The target was a spore coat protein U domain-containing protein from Microbulbifer.

Target sequence: MKHLLGLGAAAALIVAGSAYAGGYEHDYGHDCYECSDSVEILLQGEIECSCEITFNAPAGYLDLNLLFSGAKGLTQVLNVDCNTDDDLQVIFESANEGYLVHQVDDTYKIPYHLLLNAANTVFGTQYAFVDGDDIDVYLDDVGTMAGIYSDTVTITVFVD

Starting nanobody, numbered sequentially like the target: QVQLQESGGGLVQAGGSLRLSCAASGSDSIFNSMGWYRQAPGKQRELVAHSSINGYAYYADSVKGRFTISRDNAKNTVYLQMNSLKPEDTAVYYCNAQLQDESGILLDYWGQGTQVTVSS

Predicted starting complex, target first:
């Protein structure tokens, strides 16, 4: 009961209780030969949704051969473990807007994009994702100036 | 030590077909990727086809619909079926395999190349 209504003590006498006459559909002679009562107790708790993302690069970066354009096949880079059976989505975001940028002189840069299961992707676009899907780097061109080129990719996996 | 051996190149008339094979030896691991590149005289080496570790295929636009890549991980072998060949497909074709080492560095392995010549 949320609360008792105080209007007229007669309303307080209307307890929404049930009298249980055990084993009979009707009462004979006003005697009760079986007495029982029961209550249902709701036991409840919540397990919140959670996802764990593992990046398979112990050094914290992927070292790429920049002398050849084309696909750079990677070990399964991303493992996702969520405590739900719902469908997953992924978004890839590039800090350098789809370029590997020379560390010293940012006028030297190499265009690239990602493949998801060998299909071209666009940074900032949502794609269906399954744990274990292939992610490859595709270099659209090669670098000519000596030096380190880099970009940071943010990979966001979520339940949709 | 990983070694790659191509076979199946040769001379073919335009409109013809060839099948290239590349067998890898010297590794117990499944390669991260296997693929085919080609280089015509005076040009940069270019990707033709790429097979991901799970067998998804990527093709250069110039060969899409004509070439088919496949791999047999049990044999460490990659194939390139080339149909409807054009004179522009004339090049040395190189097998590539990629393997991530213990440090996370992606190592490239290359075959010696096989000549494909398409006569007009």
């Amino acid at each position: 009961m949320k609360h008792l209504l105080g209007l007229g003590a007669a309303a307080a006498l209307i307890v929404a209780g049930s009298a249980y006459a055990g084993g009979y559909e009707h009462d004979y002679g006003h005697d009760c030969y079986e007495c029982s009562d029961s209550v249902e107790i709701l036991l409840q708790g919540e397990i919140e949704c959670s996802c764990e993302i593992t990046f398979n690069a112990p050094a914290g970066y992927l070292d790429l051969n920049l002398l050849f354009s084309g696909a750079k096949g990677l070990t399964q880079v991303l493992n996702v473990d969520c405590n739900t059976d719902d469908d997953l989505q992924v978004i890839f975001e590039s800090a350098n807007e789809g370029y590997l940028v020379h560390q010293v002189d940012d006028t030297y840069k190499i265009p690239y994009h990602l493949l998801l299961n060998a299909a071209n992707t666009v940074f900032g676009t949502q794609y269906a994702f399954v744990d274990g899907d292939d992610i490859d780097v595709y270099l659209d061109d090669v670098g000519t100036m000596a030096g380190i080129y880099s970009d940071t990719v943010t990979i966001t996996v979520f339940v949709d | 030590q990983v070694q790659l051996q191509e076979s199946g190149g040769g001379l073919v008339q335009a409109g013809g077909s060839l099948r290239l094979s590349c067998a890898a030896s010297g590794s117990d691991s499944i390669f991260n990727s296997m693929g085919w590149y080609r280089q015509a005289p005076g040009k940069q080496r270019e990707l033709v086809a790429h097979s991901s570790i799970n067998g998804y295929a990527y093709y250069a636009d110039s060969v899409k619909g004509r070439f088919t890549i496949s791999r047999d991980n049990a044999k460490n072998t990659v194939y390139l079926q080339m149909n409807s060949l054009k004179p522009e497909d004339t090049a040395v074709y190189y097998c590539n395999a990629q393997l991530q080492d213990e440090s996370g560095i992606l190592l490239d392995y290359w075959g010696q190349g096989t000549q494909v010549t398409v006569s007009s």

All structures and effects described here were computed, not measured, and remain unverified predictions.

Round 1 introduced Y56A in CDR2 and L106I in CDR3 of the starting nanobody, which served as the parent (the best design so far). Y56 had packed against target N117, and L106 against target K72. The variant ranked worse and was set aside. A56 still reached N117, while I106 traded the K72 contact for a main-chain hydrogen bond with target D63, against which binder I105 now also packed. The smaller side chain at 56 or the loss of packing on K72 may have been responsible, but the two were not tested separately.

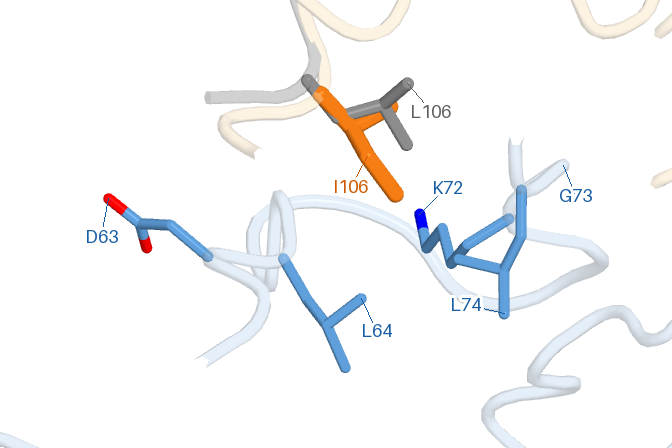
L106I beside target D63, K72 and G73, with the old side chain in gray, the new one in orange and target residues in blue. The close-ups each come from a single predicted structure, whose polar contacts are dashed; the text goes by what most predictions agree on, which may be fewer bonds.

Round 2 made the single substitution D108H in CDR3, where the aspartate had formed a hydrogen bond with target N65. This was predicted to diminish binding sharply. The variant could not be placed on the target with confidence. Although histidine can form hydrogen bonds, its bulkier, largely neutral ring was probably a poor stand-in for a compact carboxylate next to the N65 amide.

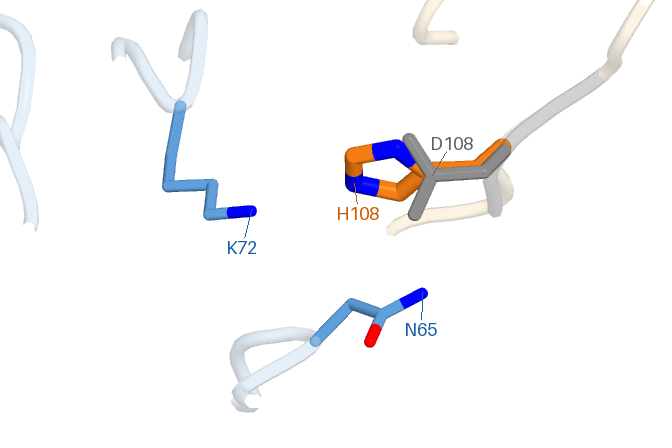
D108H, laid onto the parent's pose, near target N65 and K72.

In round 3, CDR1 received N32R and S33D. N32 had packed against and hydrogen-bonded to target T75, whereas S33 only grazed target G73. The result was a poorer predicted binder. R32 hydrogen-bonded to T75, including its backbone, and lay against G73 and L74, but D33 brought a negative charge close to target D136. Elsewhere, binder H50 lost its hydrogen bond to D136, Y37 its bond to the target A71 backbone, and N54 its main-chain bond to target D134. Repulsion between the aspartates could have shifted the interface, although the arginine may also have contributed.

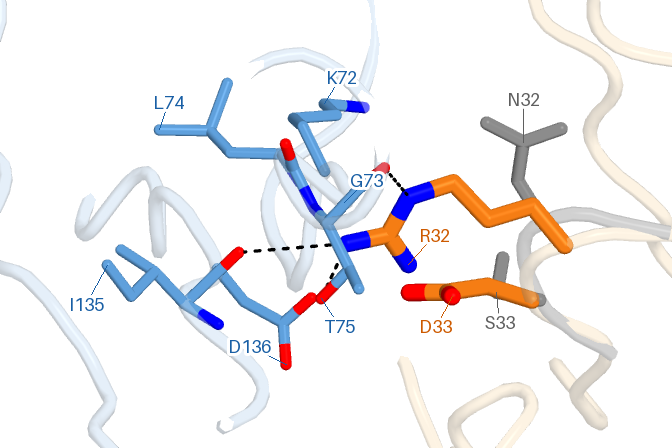
N32R and S33D with target G73, L74, T75 and D136.

Round 4 combined Y56L and Y58W in CDR2. Y56 had rested on target N117, and Y58 on a patch formed by target L115, A118 and Y138. The pair ranked far worse than the parent, and no reliable binding mode emerged. The larger indole may not have fitted the patch, or leucine may have been a poor replacement for a flat ring against N117.

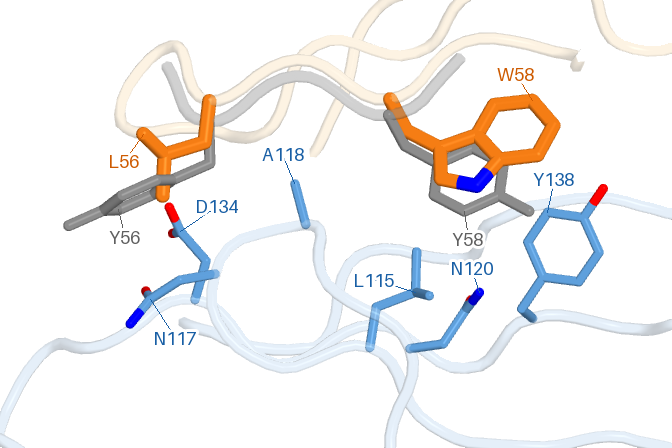
Y56L and Y58W with target L115, N117, A118 and Y138.

Round 5 tested S52N and N54Q, two CDR2 positions that converged on target D134. Both original residues had packed against it and hydrogen-bonded to it, and N54 had also bonded to it through the main chain and to the backbone of target G132. Predicted binding fell steeply, and the position of the nanobody became uncertain. Both substitutions preserved polarity but lengthened the side chain, which suggested that this hydrogen-bond network depended on short residues at one or both positions.

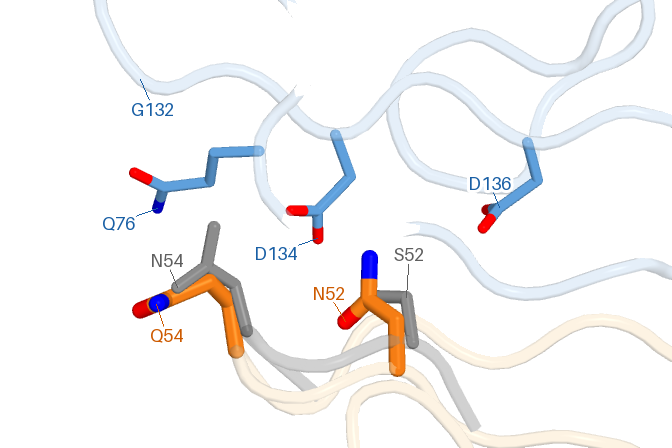
S52N and N54Q, superimposed on the parent's pose, around target G132 and D134.

Round 6 paired N54H with Y58V, replacing the asparagine bonded to target G132 and D134 and the tyrosine lying on target L115, A118 and Y138. This variant ranked below the parent. Its pose was too uncertain for new contacts to be assigned. An imidazole may not have reproduced the bonding geometry of the amide, and valine offered much less surface than tyrosine, so either change could have accounted for the decline.

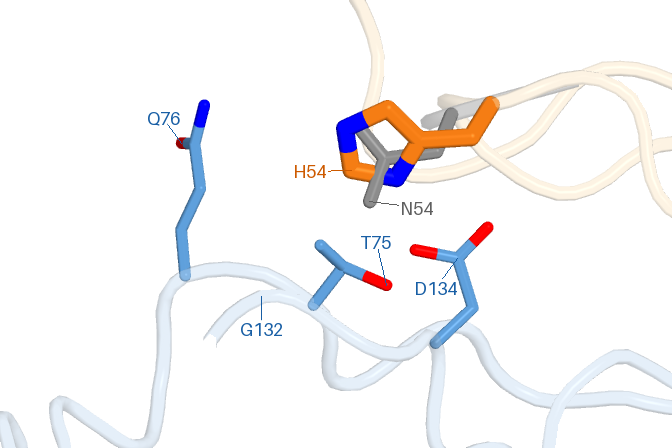
N54H next to target G132 and D134.

Round 7 examined Q98L alone. This CDR3 glutamine had donated a hydrogen bond to the backbone of target G73. The leucine variant was a much poorer predicted binder, with no dependable placement on the target. Glycine offers no side chain to pack against, so this part of the loop is engaged mainly through its polar backbone. Leucine could not supply that bond and may have left a carbonyl covered without a partner.

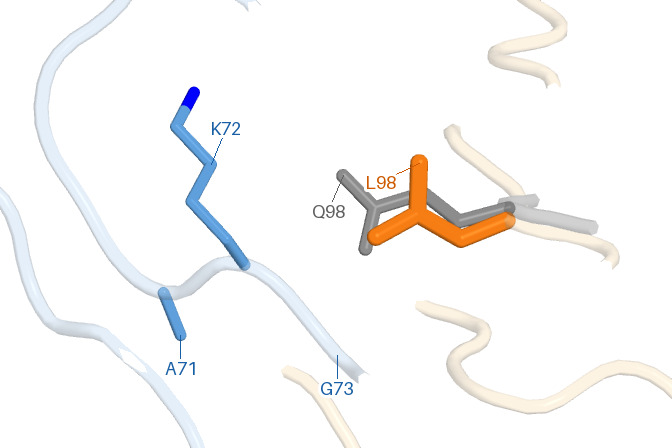
Q98L, overlaid on the parent's pose, beside target A71, K72 and G73.

Round 8 placed tyrosines in CDR1 and CDR3 through N32Y and Q100Y. N32 had packed and hydrogen-bonded at target T75, and Q100 had made only marginal contact with target N56 and T75. Together the substitutions were predicted to diminish binding. The modelled complex was unreliable, so contacts could not explain the result, though two large rings near T75 may have crowded the loop.

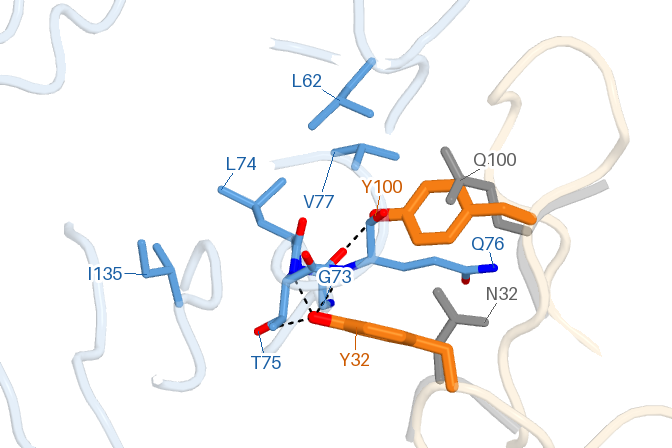
N32Y and Q100Y with target G73, L74, T75 and V77.

Round 9 returned to CDR2 with I53R and Y56F. I53 had just brushed target D134, and Y56 had packed against target N117. The variant ranked better and became the new parent. F56 kept the N117 contact, suggesting that the hydroxyl was dispensable, while R53 only skimmed target Q76 and D134. Binder I105 also came to rest on target D63, but it had done so in the poorer round 1 variant too. A positive charge near D134 was plausibly favorable, although the contacts did not clearly explain the gain or assign it to either substitution.

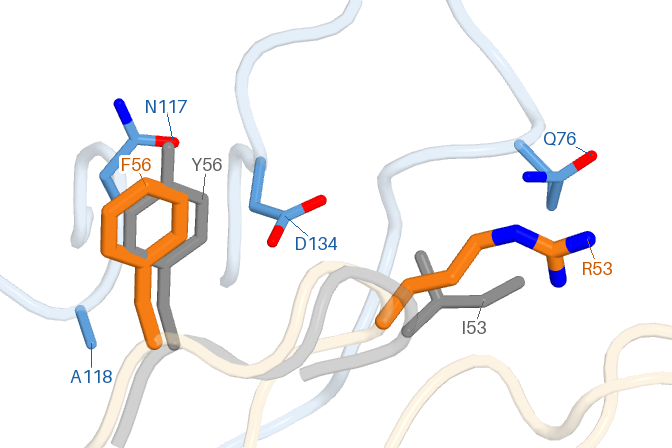
I53R and Y56F with target Q76, N117 and D134.

Round 10 added G55S and Y58F to this parent. In CDR2, G55 had scarcely touched target D134, while Y58 covered target L115, A118 and Y138. Predicted binding was essentially unchanged, and the parent was kept. S55 remained at the margin of D134, and F58 packed against the same residues as the tyrosine. This largely hydrophobic patch appeared to use the ring much more than its hydroxyl.

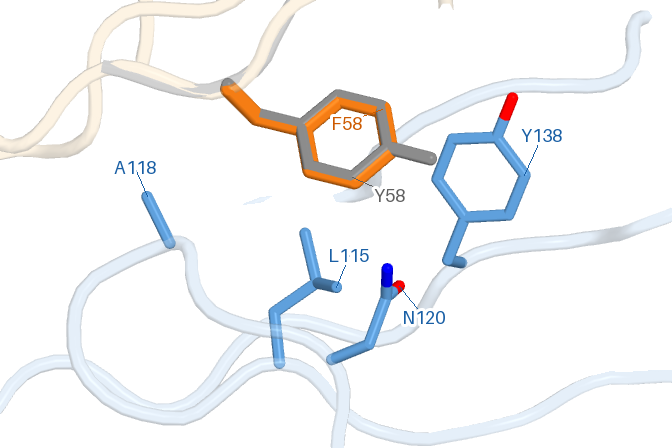
Y58F against target L115, A118 and Y138.

Round 11 changed adjacent CDR3 residues with G104Y and I105T. G104 had made only glancing contact with target L62 and D63, and I105 had packed against D63. The pair was predicted to boost binding and was carried forward. Y104 spread across target N56, A57, P58 and V77, while T105 retained only a faint contact with D63. A ring covering this partly nonpolar surface, which glycine had left unused, was a likely source of the gain. However, threonine may also have been a better neighbor for the aspartate, and neither substitution was tested alone.

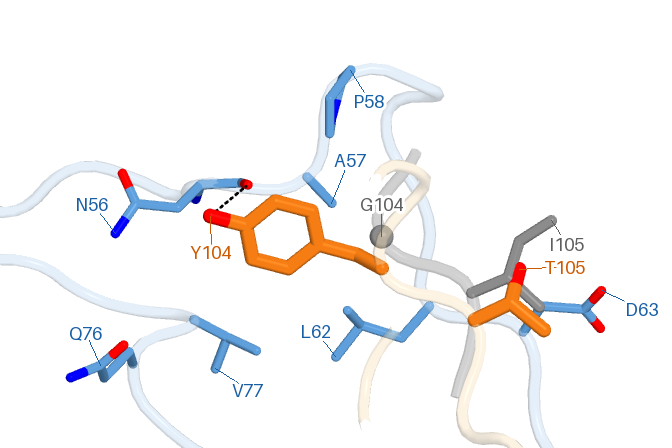
G104Y and I105T with target N56, A57, P58, D63 and V77.

Round 12 applied Y58V in CDR2 and Q100R in CDR3. Y58 had sat on target L115, A118 and Y138, and Q100 had lightly touched target G73, T75 and V77. The variant ranked far below the parent. V58 still contacted the same patch, and R100 hydrogen-bonded to the G73 backbone and packed against V77, but binder L106 lost its packing on G73. The contacts did not readily explain so large a drop. Valine may have covered the patch too thinly, or arginine may have disturbed the seating of CDR3.

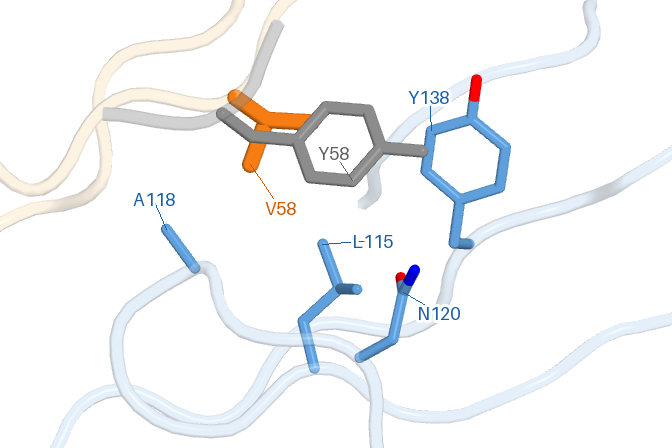
Y58V against target L115, A118 and Y138.

Round 13 isolated position 58 with Y58L, again replacing the ring that lay on target L115, A118 and Y138. Leucine made the nanobody a poorer predicted binder. It reached Y138 but not L115 or A118, and packing on target G70 passed from binder framework residue L47 to Y37. Hydrophobicity alone was apparently insufficient. Taken with the phenylalanine, valine and tryptophan variants, each of which carried a second substitution, this pointed to a preference for a single aromatic ring.

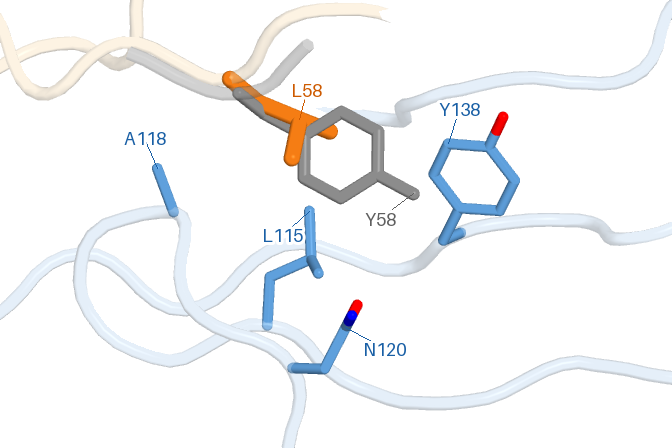
Y58L with target L115, A118 and Y138.

Round 14 tested S33R in CDR1, where the serine had been in only slight contact with target G73. The substitution was predicted to diminish binding severely, and it left no trustworthy pose. The nearby target D136 might have been expected to welcome a positive charge. Since variants with either aspartate or arginine here ranked worse, limited space seemed a more likely explanation than charge alone.

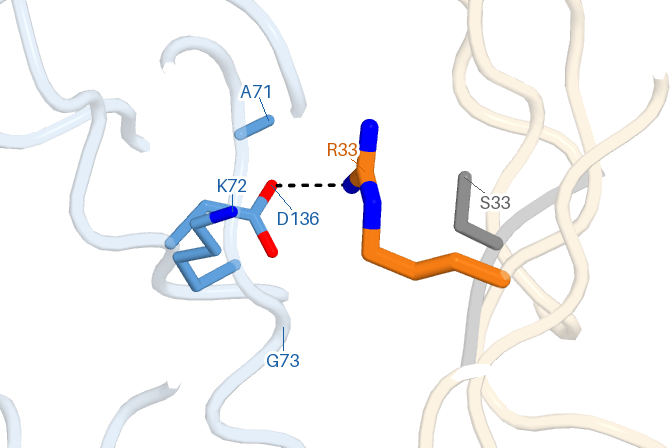
S33R near target A71, G73 and D136.

Round 15 combined A57Y in CDR2 with T105N in CDR3. Both original residues had been peripheral, with A57 grazing target A118 and T105 grazing target D63. The variant ranked worse. Despite its size, Y57 touched A118 no more than alanine had, and N105 made no consistent contact with the target. These small differences left the decline largely unexplained.

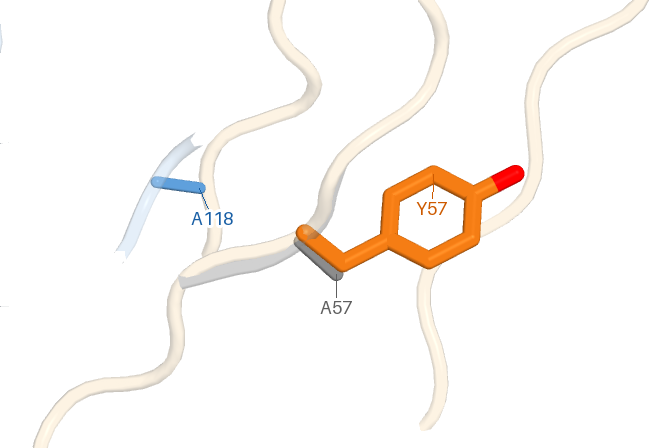
A57Y beside target A118.

Round 16 revisited CDR3 position 108 with D108L. In the current parent, the aspartate hydrogen-bonded to target N65 and packed against target F68. A much poorer predicted binder resulted, and its placement was unresolved. Leucine might have suited F68, but it could not bond to N65. Together with D108H, this suggested that the site needed a compact hydrogen-bond acceptor, and possibly the negative charge itself.

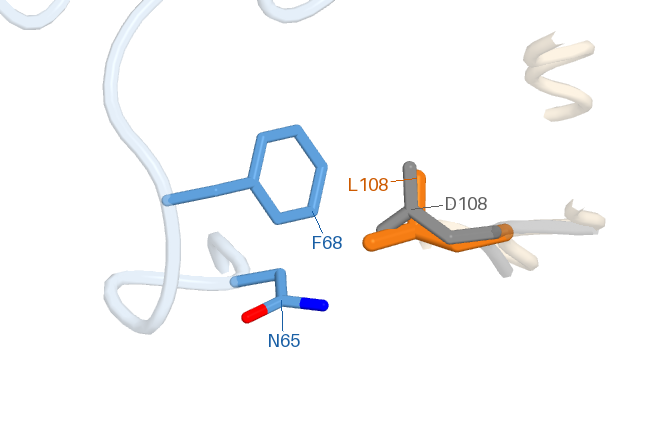
D108L, laid onto the parent's pose, beside target N65 and F68.

Round 17 made the single CDR3 substitution L106Q. The leucine had packed along target K72, G73 and L74. Glutamine was predicted to boost binding, and the variant replaced the parent. Q106 kept the K72 contact, packed against target L64 and N65, hydrogen-bonded to the N65 backbone and formed a main-chain bond with D63. Binder N32 also gained packing on target L74 and T75, and Q100 on L74. Because I106 had formed the same D63 bond in a poorer variant, the gain more likely came from an amide that could engage the N65 backbone while the rest of the side chain still packed.

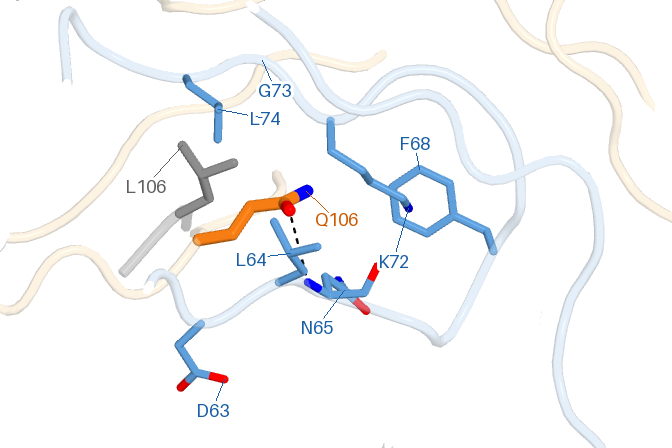
L106Q with target D63, L64, N65, K72, G73 and L74.

The round 17 variant was the best design overall, carrying I53R, Y56F, G104Y, I105T and L106Q. It ranked far better than the starting nanobody, and its interface was predicted with confidence. In this complex, R53 formed a salt bridge with target D134 and T105 a hydrogen bond with target D63, neither of which was evident when those residues were introduced.

Final sequence: QVQLQESGGGLVQAGGSLRLSCAASGSDSIFNSMGWYRQAPGKQRELVAHSSRNGFAYYADSVKGRFTISRDNAKNTVYLQMNSLKPEDTAVYYCNAQLQDESYTQLDYWGQGTQVTVSS

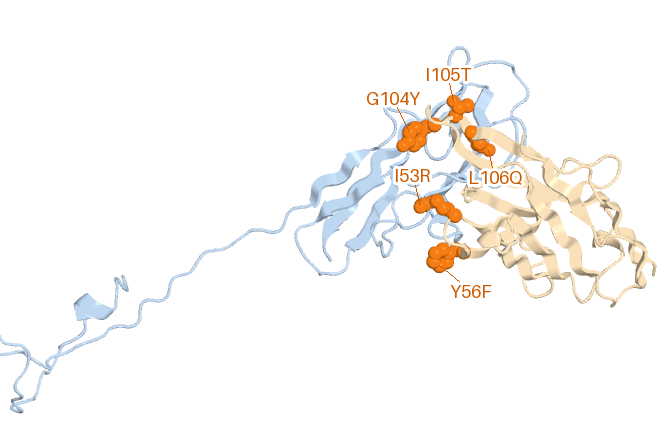
The final complex, with the target in pale blue, the binder in pale orange and side chains that differ from the start as orange spheres.

Overall, the predictions favored closely fitted polar side chains at the target's aspartates, amides and exposed loop backbone. These included binder S52 and N54 at target D134, with R53 alongside, Q98 at the A71 and G73 backbone, and Q106 and D108 at N65. Aromatic rings were favored on broader surfaces: tyrosine or phenylalanine at binder position 58 on target L115, A118 and Y138, either ring at 56 on N117, and Y104, introduced with T105, across P58 and V77. Binder N32 lay along target G73 to T75, and the untested framework residues Y37, L47 and W110 supplied packing around target F68, G70 and Y138.

The predictions disfavored leucine at binder position 98, leucine or histidine at 108, an aliphatic residue at 58, and arginine in place of the small S33. On the weaker evidence of paired substitutions, they also argued against larger residues at 32, 52, 54 and 100, tryptophan at 58, and a negative charge near target D136.